Interviewer: A phenylalanine sits on a strand in the middle of this site, with charged side chains around the rim. It belongs to the archaeal large ribosomal subunit protein eL18, our target.

Target sequence: MDAKADPTNPVLRETIEFLKEQDAPIWNEVAENLGKVNRQRPEVNLSDLERVAEDGETVIIPGKVLGSGRLTKELDVAAFKASTGAREQIEEDGEFMFIRDLVEENPEGSKVRIVK

Starting 75-residue minibinder: NLRKLIYKWYGKMKKRYFKNKPPEEKEIFEEILEEVLEKNGVTDSVEADDDKANYYLQLAQIDHAKKMKEILKNQ

A model of the two together, with the target as the first chain:
Amino acid sequence: MDAKADPTNPVLRETIEFLKEQDAPIWNEVAENLGKVNRQRPEVNLSDLERVAEDGETVIIPGKVLGSGRLTKELDVAAFKASTGAREQIEEDGEFMFIRDLVEENPEGSKVRIVK
Amino acid sequence: NLRKLIYKWYGKMKKRYFKNKPPEEKEIFEEILEEVLEKNGVTDSVEADDDKANYYLQLAQIDHAKKMKEILKNQ
């Protein structure tokens, strides 16, 4: 990904702006984490999700989900970026979606857990 | 290739994304996605890349949201 954490990445900029327009406070926290410089932005492995998330949860990663490890739990996972390997494992028992998708489906952020 | 990866991910996304939306929104999205890919030189010869697939799909989502907002504004 482009190392410049800069306004020329329209997807990042627009996603942050979209999150800040929402009422529920969780989306502001997601926006703050996404707005960090690139190297400080969260990257979460499947093994981390397996360790910390509970079966049936909805989690949001304000960064990238990586395919390292083994995910056996049924999770709905939203992230800004995902590797193909991560998406495939998540989709075995749950669903992957982009951050905008989760916000549109659940604008209140009910039962959503931030993992970073 | 990158186009195949993008349309594979779109295929999984579209059932959820358009479930409760009018069918013309899906047609408009598909036009926007193709325009994004053409504008950015994403031909069948471009190698698959996860970061680019994430980027172009979300760029199409953003462009689509703006288009739908514009259409509703004119109603």
């Amino acid at each position: 990904m482009d190392a410049k954490a800069d306004p020329t990445n329209p997807v990042l900029r627009e996603t942050i702006e979209f999150l800040k327009e929402q009422d529920a406070p969780i989306w502001n926290e997601v926006a703050e984490n996404l707005g960090k410089v690139n190297r400080q932005r969260p990257e979460v492995n499947l093994s981390d999700l397996e360790r910390v998330a509970e079966d049936g949860e909805t989690v949001i990663i304000p960064g990238k989900v990586l395919g390292s490890g083994r995910l056996t739990k049924e999770l709905d996972v939203a992230a800004f970026k995902a590797s193909t390997g991560a998406r495939e494992q998540i989709e075995e028992d749950g669903e992957f979606m982009f951050i905008r998708d989760l916000v549109e489906e659940n604008p209140e952020g009910s039962k959503v857990r931030i993992v970073k | 290739n990158l186009r195949k990866l993008i349309y594979k991910w779109y295929g999984k996304m579209k059932k959820r994304y358009f479930k409760n939306k009018p069918p013309e929104e899906k047609e408009i999205f598909e036009e926007i996605l193709e325009e994004v890919l053409e504008k950015n030189g994403v031909t069948d010869s471009v190698e698959a890349d996860d970061d680019k697939a994430n980027y172009y799909l979300q760029l199409a989502q953003i462009d689509h949201a703006k288009k739908m907002k514009e259409i509703l504004k004119n109603q």

How does the binder meet it?

Designer: That residue is the target's F98. The binder's third helix lies across it and the target's V11, while the first helix reaches the target's T84, R87 and nearby acidic residues. None of these binders has been made or assayed, so every structure and outcome is a prediction. Each design is compared with the template, the best so far.

Interviewer: Does the binder gain or lose affinity with L5S, L57R and Q58K?

Designer: It is predicted to lose a great deal, and no reliable pose emerges. L5 only grazed the target's T84, but L57 and Q58 both lay against F98, and Q58 hydrogen-bonded to the backbone of F80. Positive charges may suit that hydrophobic patch poorly, though the substitutions can't be judged separately.

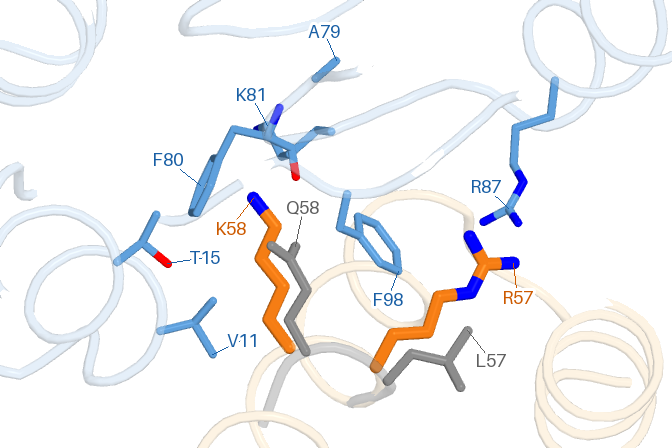
Q58K and L57R overlaid on the earlier pose near the target's V11, F80 and F98, with old side chains gray, new ones orange and target residues blue. In every panel, a dashed line is a polar contact in that particular model; the description keeps to bonds found in a majority of the models.

Interviewer: True or false: N54Y, Q58L and I62E together bind less tightly than the template.

Designer: True, far less tightly in the prediction. Y54 and L58 still pack on the target's F98, but lose the hydrogen bonds that N54 and Q58 made to the backbone of A82 and F80. E62 gains a salt bridge with the target's R100, yet leaves V11 and puts a like charge beside E14. The new contacts apparently don't repay those costs.

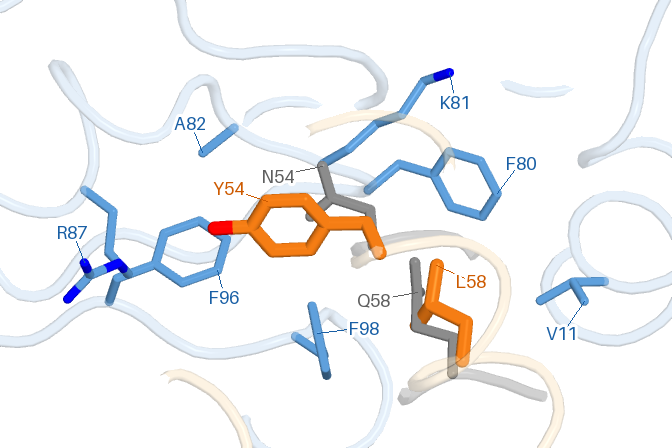
N54Y and Q58L beside the target's F80, A82 and F98.

Interviewer: Do W9A, R16N and Q58F make a better or a worse binder?

Designer: A much worse one is expected, with no dependable placement. Alanine lacks the ring that W9 laid on the target's T84 and R87. Asparagine can't form R16's salt bridges to E95 and E105, and phenylalanine can't replace Q58's hydrogen bond. Any of these could matter.

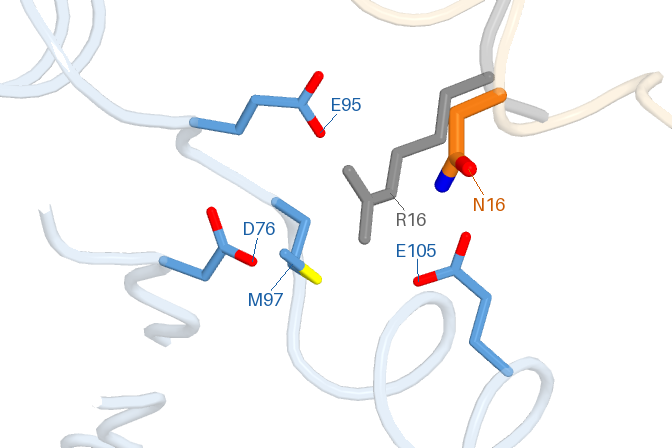
R16N overlaid on the earlier pose near the target's E95, M97 and E105.

Interviewer: What follows from W9Y, D50E and K66E?

Designer: Improvement, as modelled, and this design becomes the template. Y9 keeps tryptophan's packing on the target's T84 and R87 and adds hydrogen bonds to T84, backbone included. E50 keeps aspartate's hydrogen bonds to T84, while E66 gives up a salt bridge with E14. Elsewhere, the binder's D51 picks up the target's K81, and N54 bonds to R87. This design alone can't apportion the credit.

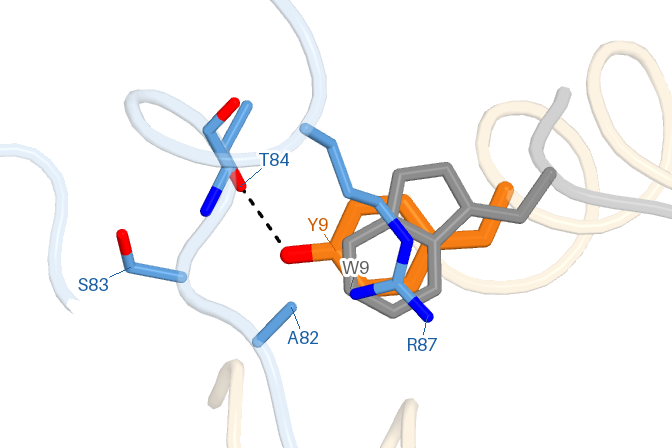
W9Y beside the target's T84 and R87.

Interviewer: Do E50D, N54D and Q61E reduce affinity?

Designer: Yes, predicted affinity falls. D50 still bonds to the target's T84, and D54 forms a salt bridge with R87, but the binder's Y9 loses part of its hold on T84. Q61 had hydrogen-bonded to the target's D101, whereas E61 faces it with a like charge, a plausible penalty.

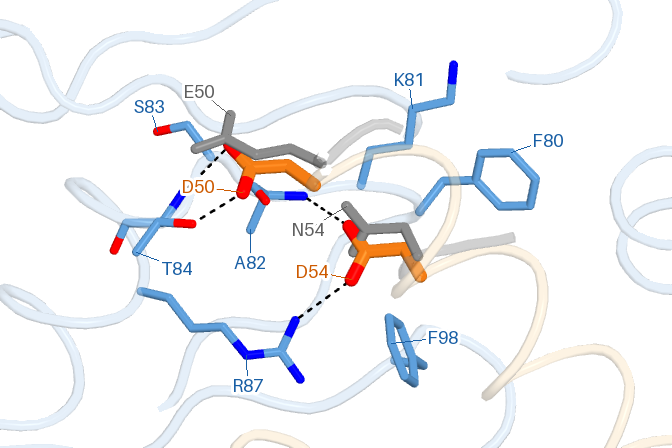
N54D and E50D near the target's A82, T84 and R87.

Interviewer: Is affinity gained or lost with Y9W, E50R and Y55R?

Designer: Lost, heavily, by the prediction, which finds no convincing pose. Y9 and E50 both hydrogen-bonded to the target's T84, and Y55 covered the stretch from N9 to V11. The starting binder docked with tryptophan at 9, so I suspect the arginines more: one reverses a charge, the other replaces a packed ring.

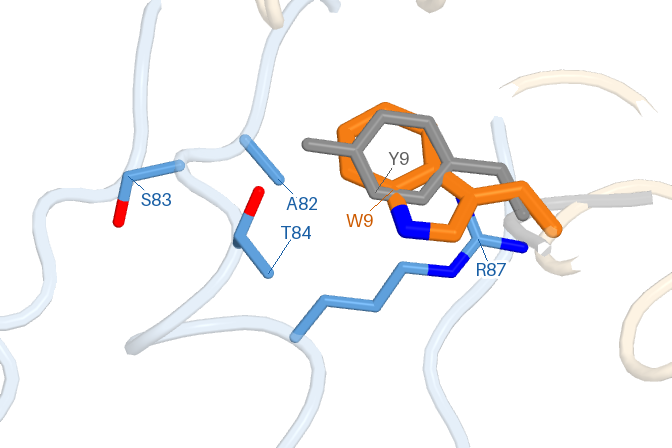
Y9W near the target's S83, T84 and R87.

Interviewer: True or false: Y9Q, D51Y and N54Y loosen binding.

Designer: True, computed binding is far weaker and the pose uncertain. The design removes Y9's ring from the target's T84 and R87, D51's salt bridges to K64 and K81, and the N54 amide that bonded to A82 and R87. Bulky tyrosines probably can't supply those polar links.

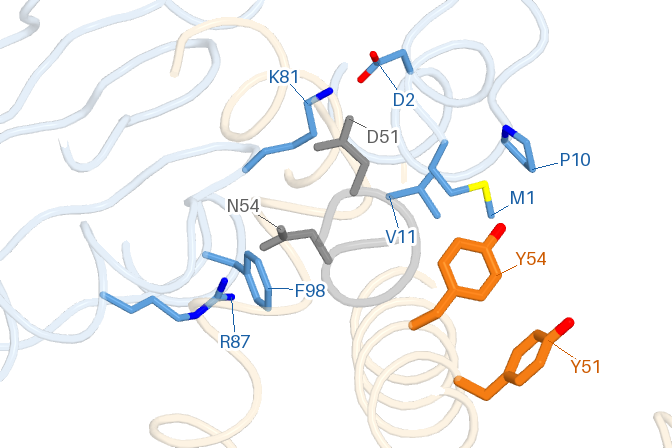
N54Y and D51Y overlaid on the earlier pose near the target's K81, R87 and F98.

Interviewer: Is N54D alone better or worse?

Designer: Neither; predicted binding stays comparable, and the template stands. Aspartate, nearly asparagine's shape, keeps the target's A82 backbone and F98, and turns the R87 hydrogen bond into a salt bridge. Lost packing on K81 and Y9's reduced hold on T84 may offset that.

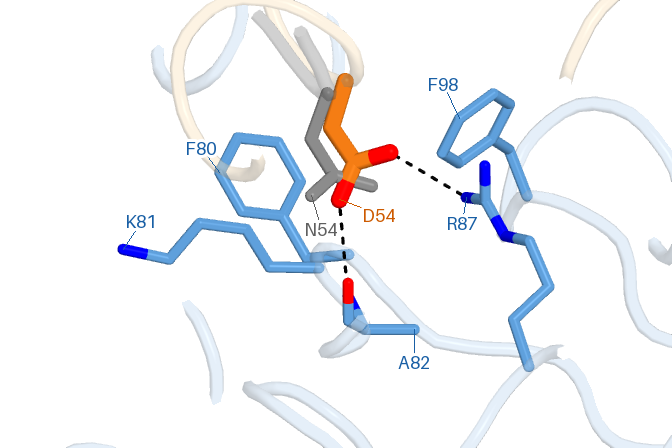
N54D beside the target's A82, R87 and F98.

Interviewer: A verdict on K52A, N54R and L57G?

Designer: Decline, and a steep one in the model, with no settled pose. K52 touched the target's M1 and L57 packed on F98. Glycine removes that packing and tends to destabilize helices, while R54 would bring a long, positive side chain toward the target's K81 and R87.

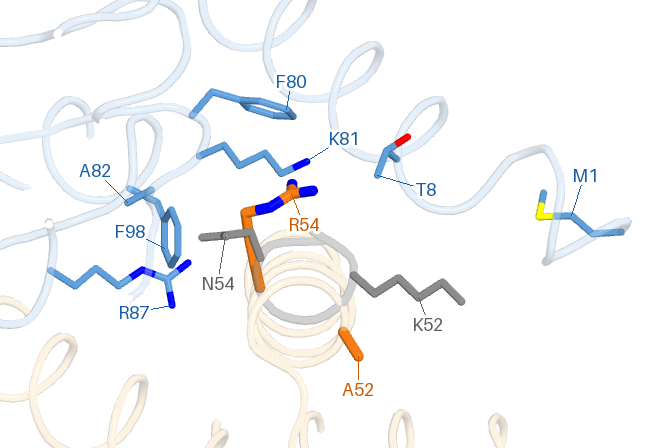
N54R and K52A near the target's M1, K81 and R87.

Interviewer: Do Y9L, Y55F and Y56W lower affinity?

Designer: Yes, the expected drop is large. L9 still touches the target's R87 but loses T84, having no hydroxyl to bond with. F55 keeps N9, P10 and V11 but loses K4, and neither residue at 56 makes steady contact. The bond from the binder's N54 to R87 also goes. Position 9 is a likely culprit, though not an isolated one.

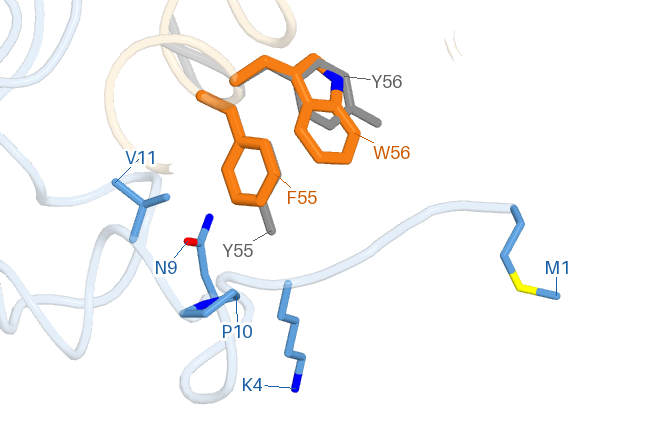
Y55F and Y56W near the target's K4, N9, P10 and V11.

Interviewer: Does E50D by itself gain or lose affinity?

Designer: It loses predicted affinity. The shorter aspartate still hydrogen-bonds to the target's T84, and even adds packing there, but the binder's N54 lets go of R87. Glutamate's reach may position the helix better. This suggests D50E contributed to the earlier gain, and E50D to the decline when combined with N54D and Q61E.

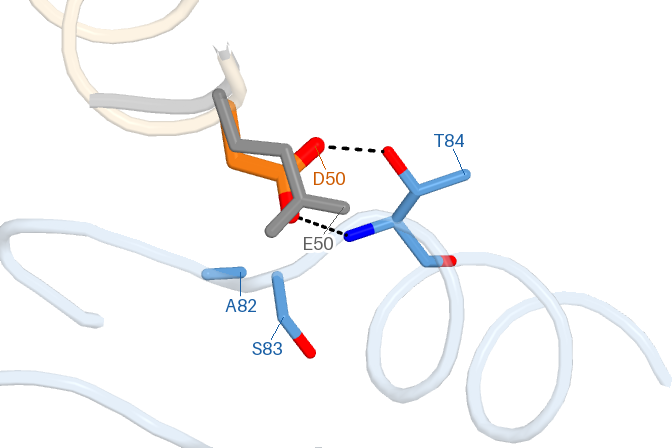
E50D beside the target's S83 and T84.

Interviewer: True or false: D51G binds less tightly than the template.

Designer: True, and by a wide predicted margin. D51 formed salt bridges with the target's K64 and K81, despite lying near the negative D2. Glycine makes no lasting contact. The lost charge pairing probably explains much of this, and a floppier helix may add to it.

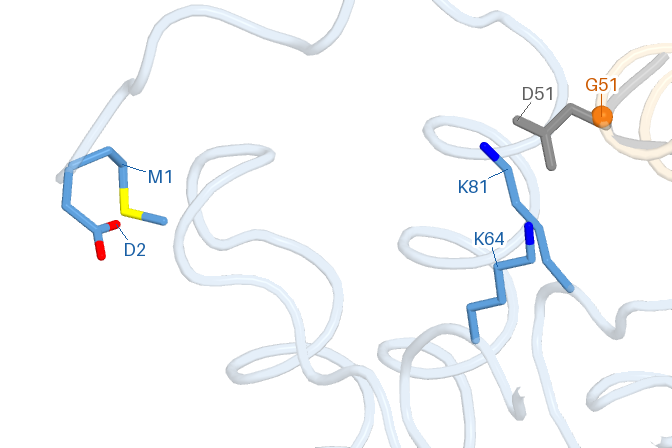
D51G near the target's D2, K64 and K81.

Interviewer: Better or worse with L5R, L59Y and Q61W?

Designer: Far worse, according to the model, which can't place it reliably. L5 brushed the target's T84, L59 packed on V11, and Q61 bonded to D101. All the replacements are larger, so crowding is possible, but without a pose that is conjecture.

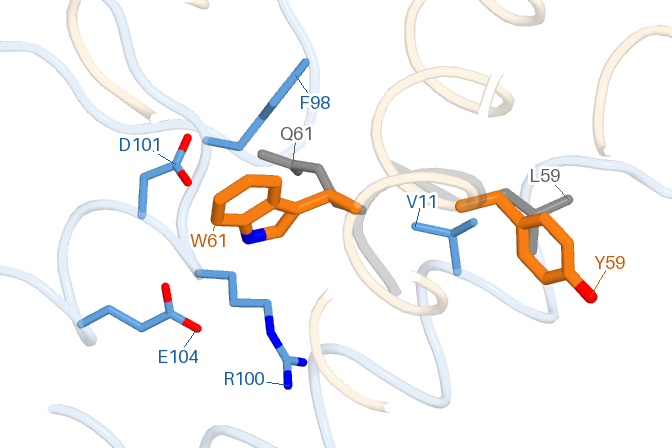
Q61W and L59Y near the target's V11, F98 and D101.

Interviewer: Sum up A65D.

Designer: Decline, as predicted. Alanine only just reached the target's R100. Aspartate forms a salt bridge with it, and the binder's I62 now packs there too, but D65 also sits near the target's E104. That repulsion, perhaps with aspartate's poorer fit in a helix, seems to outweigh the new pairing.

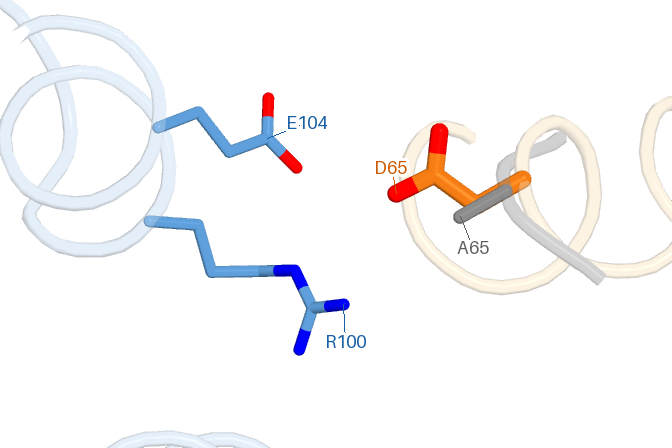
A65D near the target's R100 and E104.

Interviewer: Does D49E reduce affinity?

Designer: Yes, sharply in the prediction, and no trustworthy pose remains. D49 sits in the loop before the binder's third helix and has no steady contact with the target, so the contacts don't explain this.

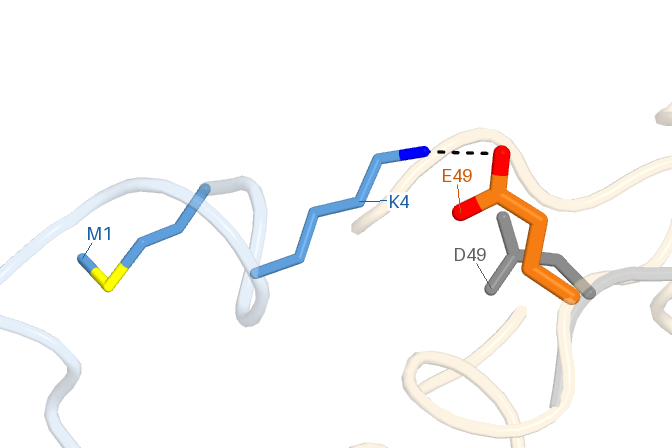
D49E near the target's M1 and K4.

Interviewer: And D49N, a gain or a loss?

Designer: Neither; computed affinity is about unchanged, and the template keeps D49. Asparagine makes no steady contact either. Since it is tolerated and glutamate isn't, length may matter more than charge here, perhaps because short polar side chains can cap the start of a helix.

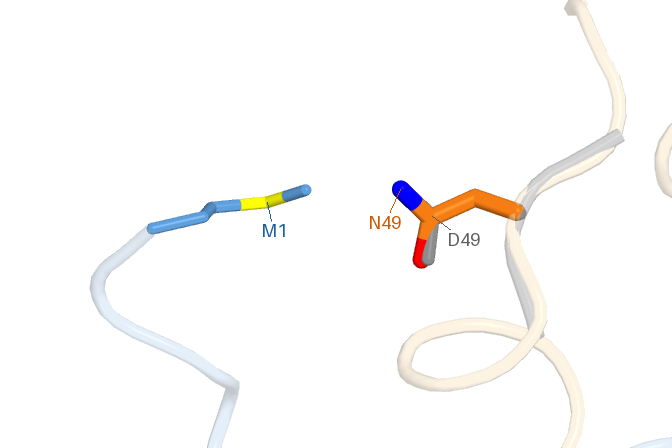
D49N near the target's M1.

Interviewer: True or false: M13Q weakens binding.

Designer: False; it is predicted to bind more tightly and becomes the template. Methionine, on the first helix, scarcely met the target's F98. Glutamine packs on F96 and F98 and hydrogen-bonds to R87, although the binder's Q61 loses its bond to D101. A long side chain with a polar tip seems to suit a spot where aromatic rings adjoin an arginine.

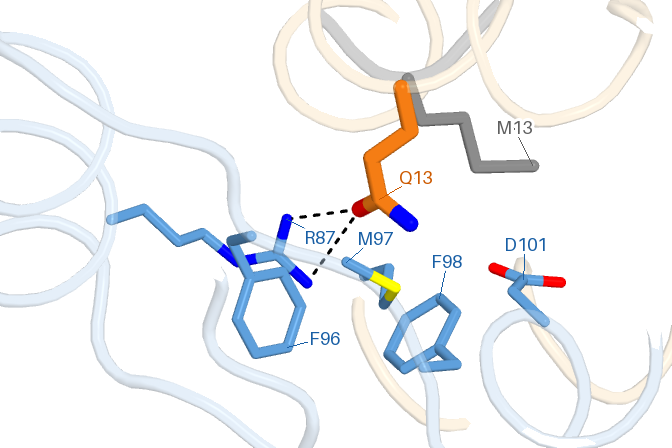
M13Q beside the target's R87, F96 and F98.

Interviewer: Does R16Y make a better or a worse binder?

Designer: A far worse one, in the prediction. Tyrosine preserves the packing on the target's E95 and M97 but loses arginine's salt bridges to D76, E95 and E105. The binder's K21 also parts from E104, and Q61's regained bond to D101 doesn't compensate. This acidic patch appears to need the positive charge.

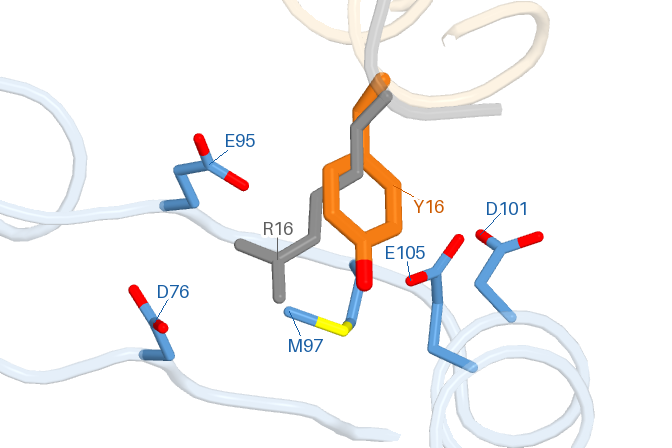
R16Y near the target's D76, E95, M97 and E105.

Interviewer: Which design comes out best overall?

Designer: The one carrying W9Y, M13Q, D50E and K66E. It is predicted to bind far better than the start, with a confidently modelled interface.

Its sequence: NLRKLIYKYYGKQKKRYFKNKPPEEKEIFEEILEEVLEKNGVTDSVEADEDKANYYLQLAQIDHAEKMKEILKNQ

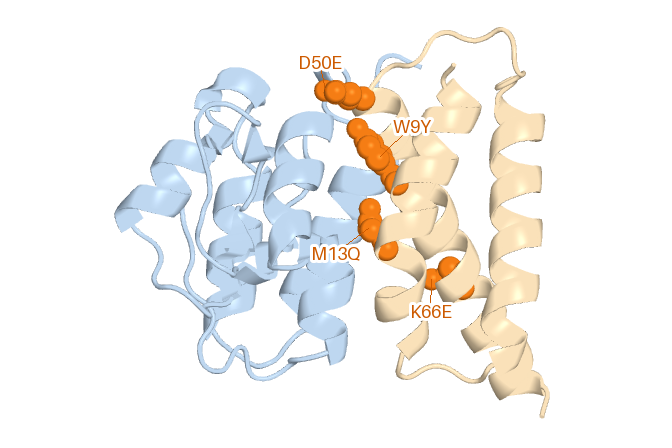
The whole final complex, target pale blue and binder pale orange, with side chains that differ from the start as orange spheres.

Interviewer: So what does this target want from a binder?

Designer: The predictions favor complementary charges around a packed center. The clearest cases are the binder's R16 against the target's D76, E95 and E105, and its D51 against K64 and K81. Near the target's T84 and R87, they favor hydrogen-bonding side chains of the appropriate length: glutamine at 13, glutamate at 50, asparagine or aspartate at 54, and probably tyrosine at 9.

The binder's Y55, L57, Q58, L59 and I62 cover the target's V11 and F98, with Q58 also bonding to the F80 backbone. They look worth keeping, though they change only in combinations. The predictions argue against lengthening residue 49, trading polar anchors for bulky rings, putting positive charges on the hydrophobic center, and placing acids beside the target's E14, D101 or E104, even where a new salt bridge comes with them.